Designing a nanobody against a DUF190 domain-containing protein

Target, DUF190 domain-containing protein from Candidatus Bathyarchaeota archaeon: MPYKIDIYIGSDNKTRKISRDYLEKLKNWASKVFPAGYTLLKGKGFYNGGSEDSIIVTVLSPENFPLKDEIEFLKRALGQEAILLSKSYIELQVI

Starting nanobody, numbered sequentially along the chain: QVQLQESGGGLVQAGGSLRLSCAASGNTEEIKAMGWYRQAPGKEREFVAAIQRETMTVYADSVKGRFTISRDNAKNTVYLQMNSLKPEDTAVYYCASLSDEYWGQGTQVTVSS

Modelled complex:
Amino acid sequence: MPYKIDIYIGSDNKTRKISRDYLEKLKNWASKVFPAGYTLLKGKGFYNGGSEDSIIVTVLSPENFPLKDEIEFLKRALGQEAILLSKSYIELQVI
Amino acid sequence: QVQLQESGGGLVQAGGSLRLSCAASGNTEEIKAMGWYRQAPGKEREFVAAIQRETMTVYADSVKGRFTISRDNAKNTVYLQMNSLKPEDTAVYYCASLSDEYWGQGTQVTVSS
């Protein structure tokens, strides 16, 4: 059964930005966790009257698989305290 | 379902080296990222290093350049090479899955001045 996997990642806590190095760490991680491919989406999170740039890693996967270890690794590699993981069942067709 | 067993701890003089091993047994396919943590007496447990899929590594600032984490998938074993050891590295070292689900029993490392 196909899944849509979304991973929501905020800006670097130290710089408040999504720098080239921060993004490169994320891309390297994603390429190894999702070797069949992934998409990056730029976003903006809004909290307490402010905003921050964010990135969503999104994957259309033919099957579900656990990601707890990999997400915990990513948190440490990026210095993040929390990363949101969303999984949804989908219907997927290649036309 | 997974058991983790540390080894390689001991007493070493400052400036010396030790290599810790963490052997995993059971349903090891469940573990995608492994880490080392340490806890000194009277202090909170702290992160030391992690490895994902043999090649991706991250280190605590206090150990960068001195410690190296590696993995041998054929042996289901993660290693921590500790060089240039300091008395402040004295602690019980634990290996664990990064999901916090599986923990070893710990191995004592004591660095004498």

All structures and outcomes here come from computational predictions of the interface, not from measurements.

1. Problem: How does K32->R/M56->L, in CDR1 and CDR2, compare with the starting nanobody? Solution: The modelled interface improves, and this mutant becomes the incumbent. Binder R32 keeps lysine's contacts with target D69 and E70, adding a salt bridge to E70 and a hydrogen bond to the P66 backbone. Binder L56 rests against target W29, K32 and F73 as methionine did, while binder S99 stops hydrogen bonding to D69. Arginine's broad charged tip may explain the gain, but neither swap is tested alone.

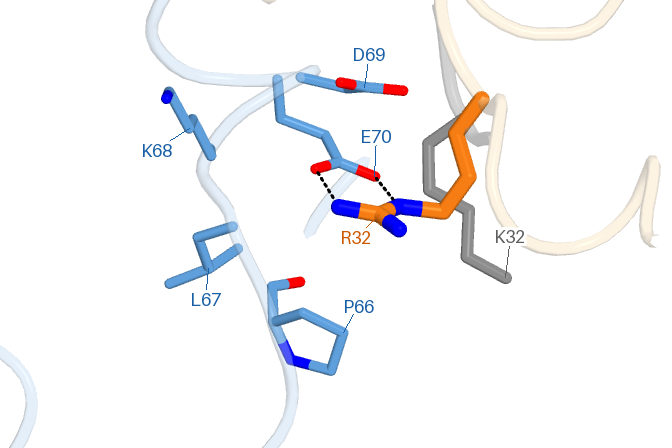
Binder K32->R, old side chain gray and new orange, with target P66 to E70 in blue. The close-ups each come from a single predicted structure, whose polar contacts are dashed; only those that persist from model to model count as bonds in the text.

2. Problem: What does adding R53->Y/E101->D, in CDR2 and CDR3, do? Solution: The mutant outperforms the incumbent in silico and replaces it. Where binder R53 only grazed target E70, tyrosine hydrogen bonds to it and lies against both E70 and target K32. Binder D101 makes just a faint contact with target K68, so tyrosine's ring and hydroxyl offer a plausible, unproven explanation.

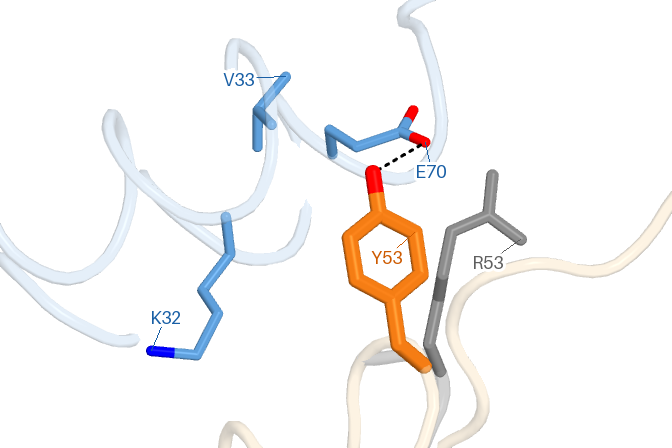
Binder R53->Y with target K32, V33 and E70.

3. Problem: How does Y53->N/L98->Y, in CDR2 and CDR3, fare? Solution: It is expected to be a much weaker binder than the incumbent. Binder Y98 gains a hydrogen bond to target R76, but the short N53 gives up tyrosine's packing and its bond to target E70. Binder Q52 also loses its hydrogen bond to target W29. These losses may outweigh the gain.

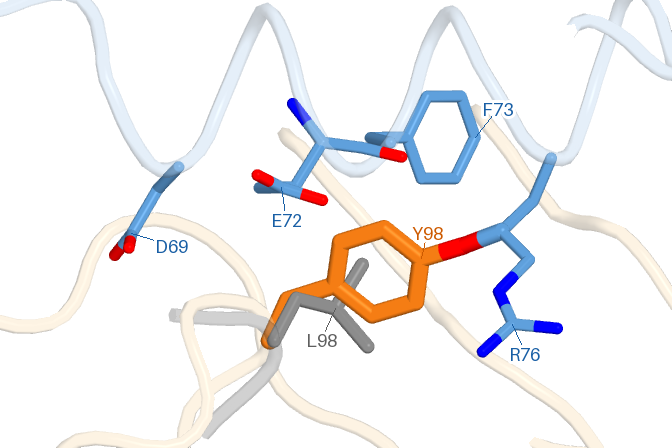
Binder L98->Y with target E72, F73 and R76.

4. Problem: What follows from A50->W/L56->W, both in CDR2? Solution: The mutant underperforms badly in silico. It cannot be placed reliably on the target, so its contacts are unknown. Both original residues sit against target F73, where two bulky indole rings may not fit.

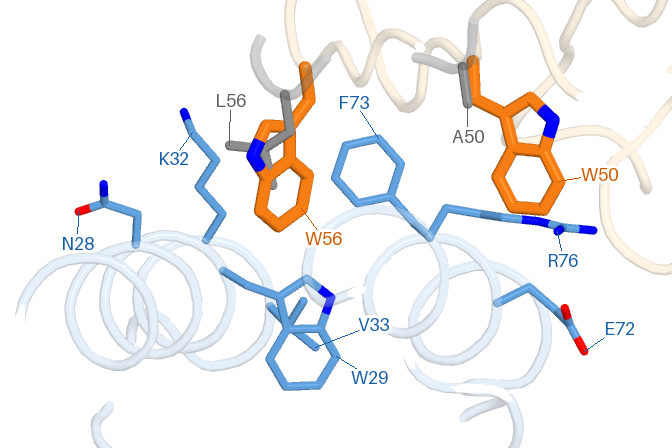
Binder A50->W/L56->W with target W29, K32, F73 and R76.

5. Problem: What is the effect of I31->Q/R32->S in CDR1? Solution: The modelled interface deteriorates sharply. Binder position 31 stays peripheral. Binder S32 still hydrogen bonds to target D69 and E70, but arginine's packing, E70 salt bridge and bond to P66 disappear. Serine probably lacks the reach and charge for this acidic patch.

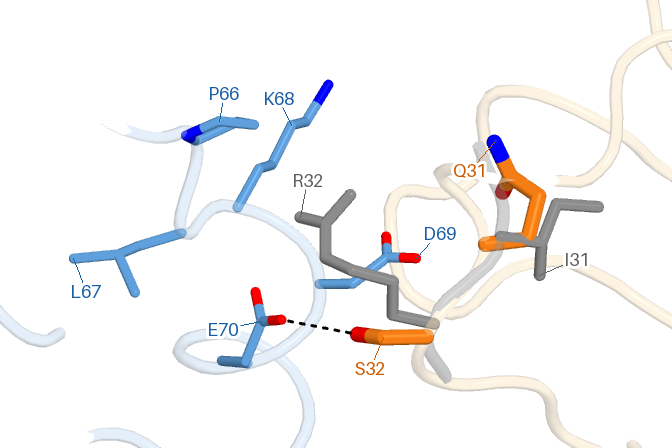
Binder I31->Q/R32->S with target P66, D69 and E70.

6. Problem: How does I31->L/Q52->S, in CDR1 and CDR2, compare? Solution: A much weaker binder is expected. Binder L31 only brushes target D69, as isoleucine did. Binder S52 keeps target F73 but loses the hydrogen bond to W29 and the packing against E70, suggesting that serine is too short. Binder R32 also lets go of target P66.

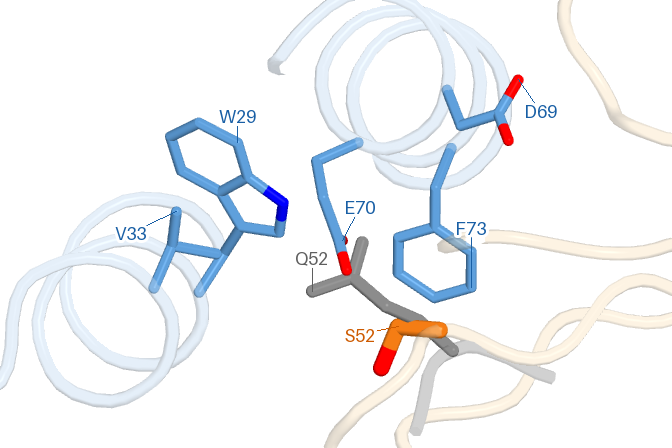
Binder Q52->S with target W29, E70 and F73.

7. Problem: What happens with Q52->T/V58->D in CDR2? Solution: In silico, the mutant underperforms by a wide margin. Binder T52 no longer reaches target W29 or E70, and binder D58 loses valine's contacts with target R76 and A77. Framework Y37 also drops its hydrogen bond to R76. Shortening one side chain and charging a hydrophobic position could both contribute.

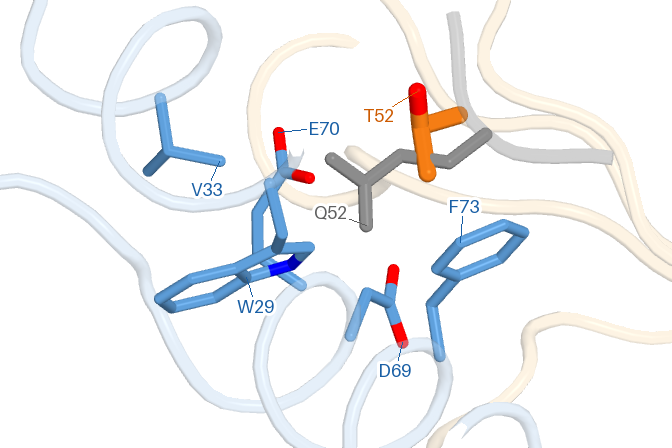
Binder Q52->T with target W29, E70 and F73.

8. Problem: What comes of L56->P/S99->R, in CDR2 and CDR3? Solution: This mutant is expected to bind far more weakly. No dependable arrangement of the complex emerges. Proline might distort the binder backbone facing target W29 and F73, while arginine would replace a serine that lies against the positively charged target K68.

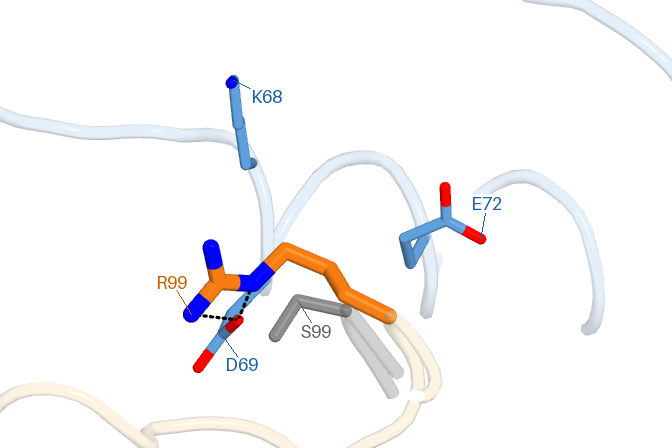
Binder S99->R with target K68, D69 and E72.

9. Problem: How does R32->Y/T57->S, in CDR1 and CDR2, perform? Solution: The modelled interface deteriorates greatly. Binder Y32 retains the backbone hydrogen bond to target D69 and leans on E70, but forfeits the salt bridge and the P66 contacts. Binder position 57 remains marginal, so the missing arginine is the likelier cause.

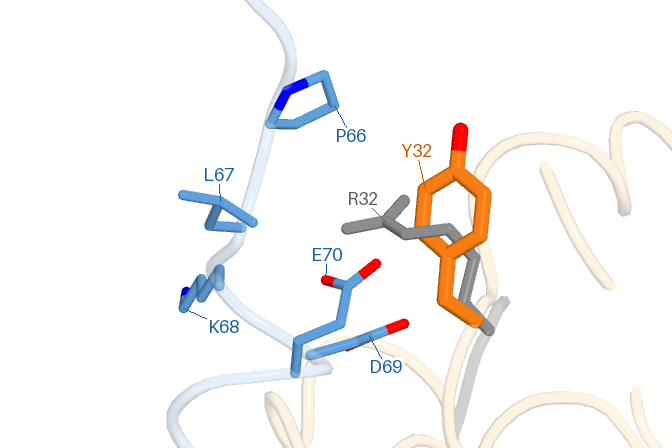
Binder R32->Y with target P66, D69 and E70.

10. Problem: What does I31->H/L98->W, in CDR1 and CDR3, do? Solution: It heavily underperforms the incumbent in silico. Its placement is too uncertain for contacts to be read. Binder L98 fits against target E72, F73 and R76, and tryptophan may crowd that space, although histidine could also play a part.

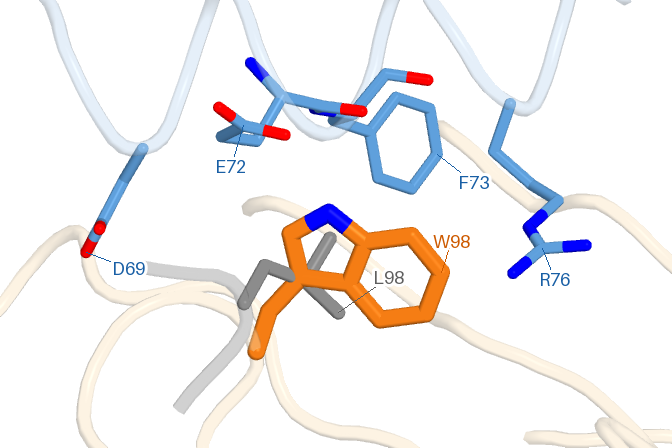
Binder L98->W with target E72, F73 and R76.

11. Problem: What results from Q52->S/D101->K, in CDR2 and CDR3? Solution: The prediction is a far weaker binder. Binder S52 again loses target W29 and E70, while binder K101 finds no lasting partner. With the earlier serine and threonine mutants, this suggests that glutamine's reach matters, though each carries a second swap.

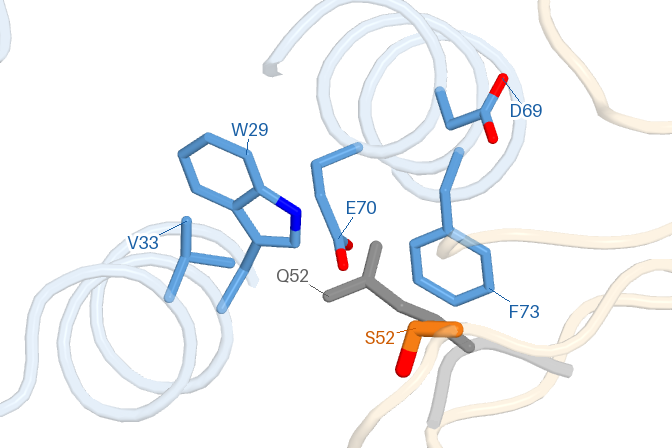
Binder Q52->S with target W29, E70 and F73.

12. Problem: How does L56->H/L98->E, in CDR2 and CDR3, turn out? Solution: The modelled interface deteriorates markedly. Binder H56 keeps leucine's partners and adds a hydrogen bond to target N28. Binder E98 trades packing against target E72, F73 and R76 for a salt bridge to R76. The new polar bonds may not repay the cost of burying polar groups and losing hydrophobic cover.

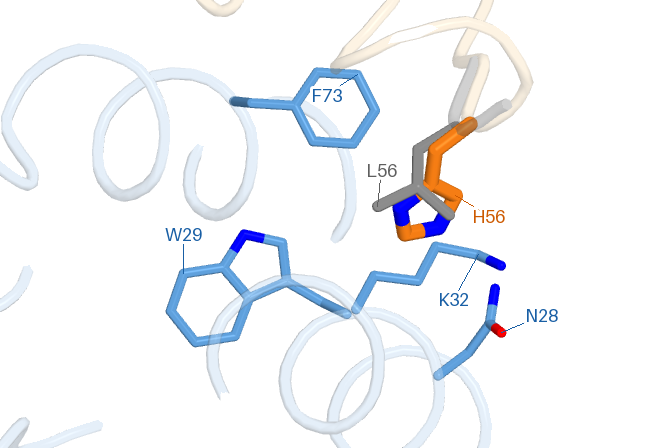
Binder L56->H with target N28, W29, K32 and F73.

13. Problem: What is the effect of E30->L/T55->G, in CDR1 and CDR2? Solution: The mutant underperforms severely in silico. Both original residues hardly meet the target, so their own contacts do not explain this. An indirect loop shift is possible, since binder R32 loses target P66 and binder E54 approaches the like-charged target E70.

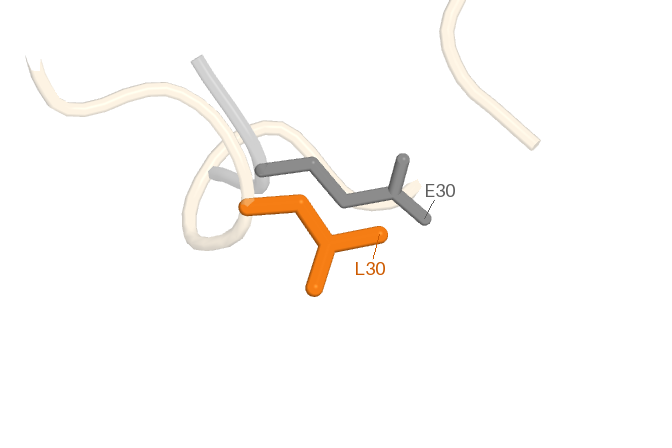
Binder E30->L, with no target residue near enough to draw.

14. Problem: How does R32->K/Q52->F, in CDR1 and CDR2, fare? Solution: Much weaker binding is expected. Binder F52 packs against target W29, V33, E70 and F73 but cannot make glutamine's hydrogen bond. Binder K32 keeps only its backbone bond to target D69, and binder Y53 loses E70. The extra aromatic packing apparently cannot replace this polar network.

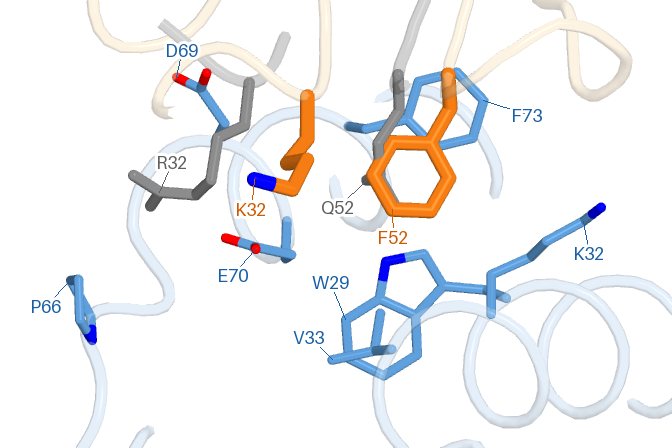
Binder R32->K/Q52->F with target W29, P66, D69, E70 and F73.

15. Problem: What happens with Y53->Q/S99->K, in CDR2 and CDR3? Solution: The mutant underperforms in silico. Binder K99 forms a salt bridge with target D69, but binder Q53 has no stable contact, and binder A33 loses its backbone bond to D69. The new charge pair seems insufficient to offset these losses.

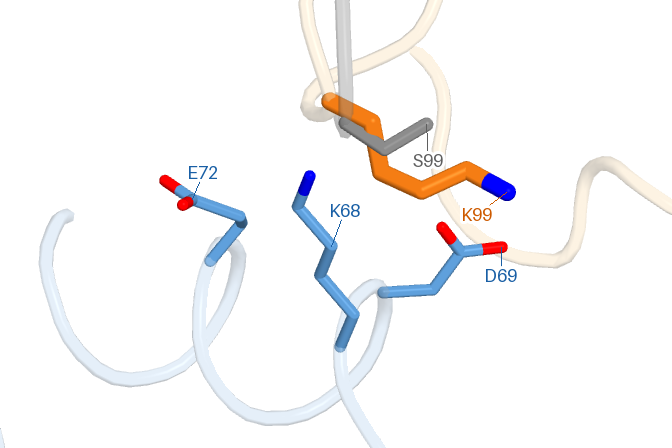
Binder S99->K with target K68, D69 and E72.

16. Problem: What follows from E30->T/A33->L in CDR1? Solution: The modelled interface deteriorates steeply. The mutant has no trustworthy position on the target. Binder A33 nestles against target D69 and bonds to it through the backbone, so a larger leucine might force the chains apart.

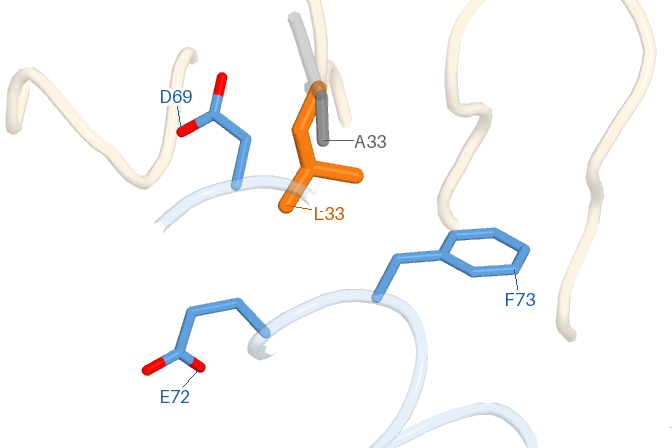
Binder A33->L with target D69, E72 and F73.

The best design is mutant 2, which carries K32->R/R53->Y/M56->L/E101->D and far outperforms the starting nanobody in silico.

Final sequence: QVQLQESGGGLVQAGGSLRLSCAASGNTEEIRAMGWYRQAPGKEREFVAAIQYETLTVYADSVKGRFTISRDNAKNTVYLQMNSLKPEDTAVYYCASLSDDYWGQGTQVTVSS

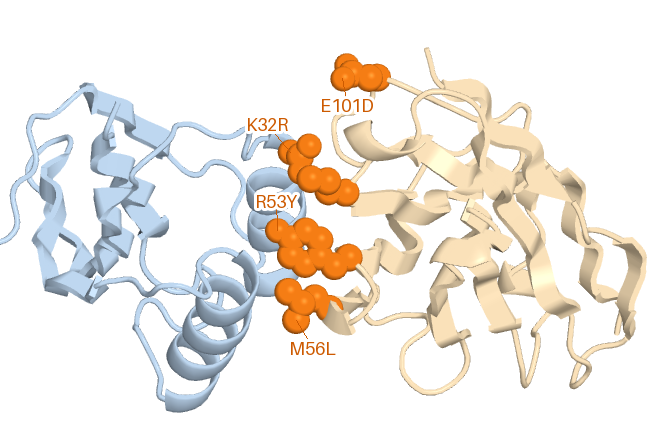
The final complex, with the target pale blue, the binder pale orange and side chains changed from the start as orange spheres.

The predictions favor a binder that pairs hydrogen bonds around target D69 and E70 with compact hydrophobic packing around F73. On the polar side, binder R32 spans target P66, D69 and E70, binder Q52 reaches target W29, and binder Y53 lies against target K32 while bonding to E70. On the hydrophobic side, binder A50, L56, V58 and L98 surround target F73. Framework Y37 and F47 meet target R76, and framework D61 pairs with target K14, though none of these is varied.

Because the swaps come in pairs, rules for single positions remain inferences. The predictions favor keeping arginine at binder position 32, glutamine at 52, tyrosine at 53, small residues at 33 and 50, and medium aliphatic ones at 56, 58 and 98. They disfavor shortening the long polar side chains, putting bulk or charge around target F73, and trading established packing for a new salt bridge.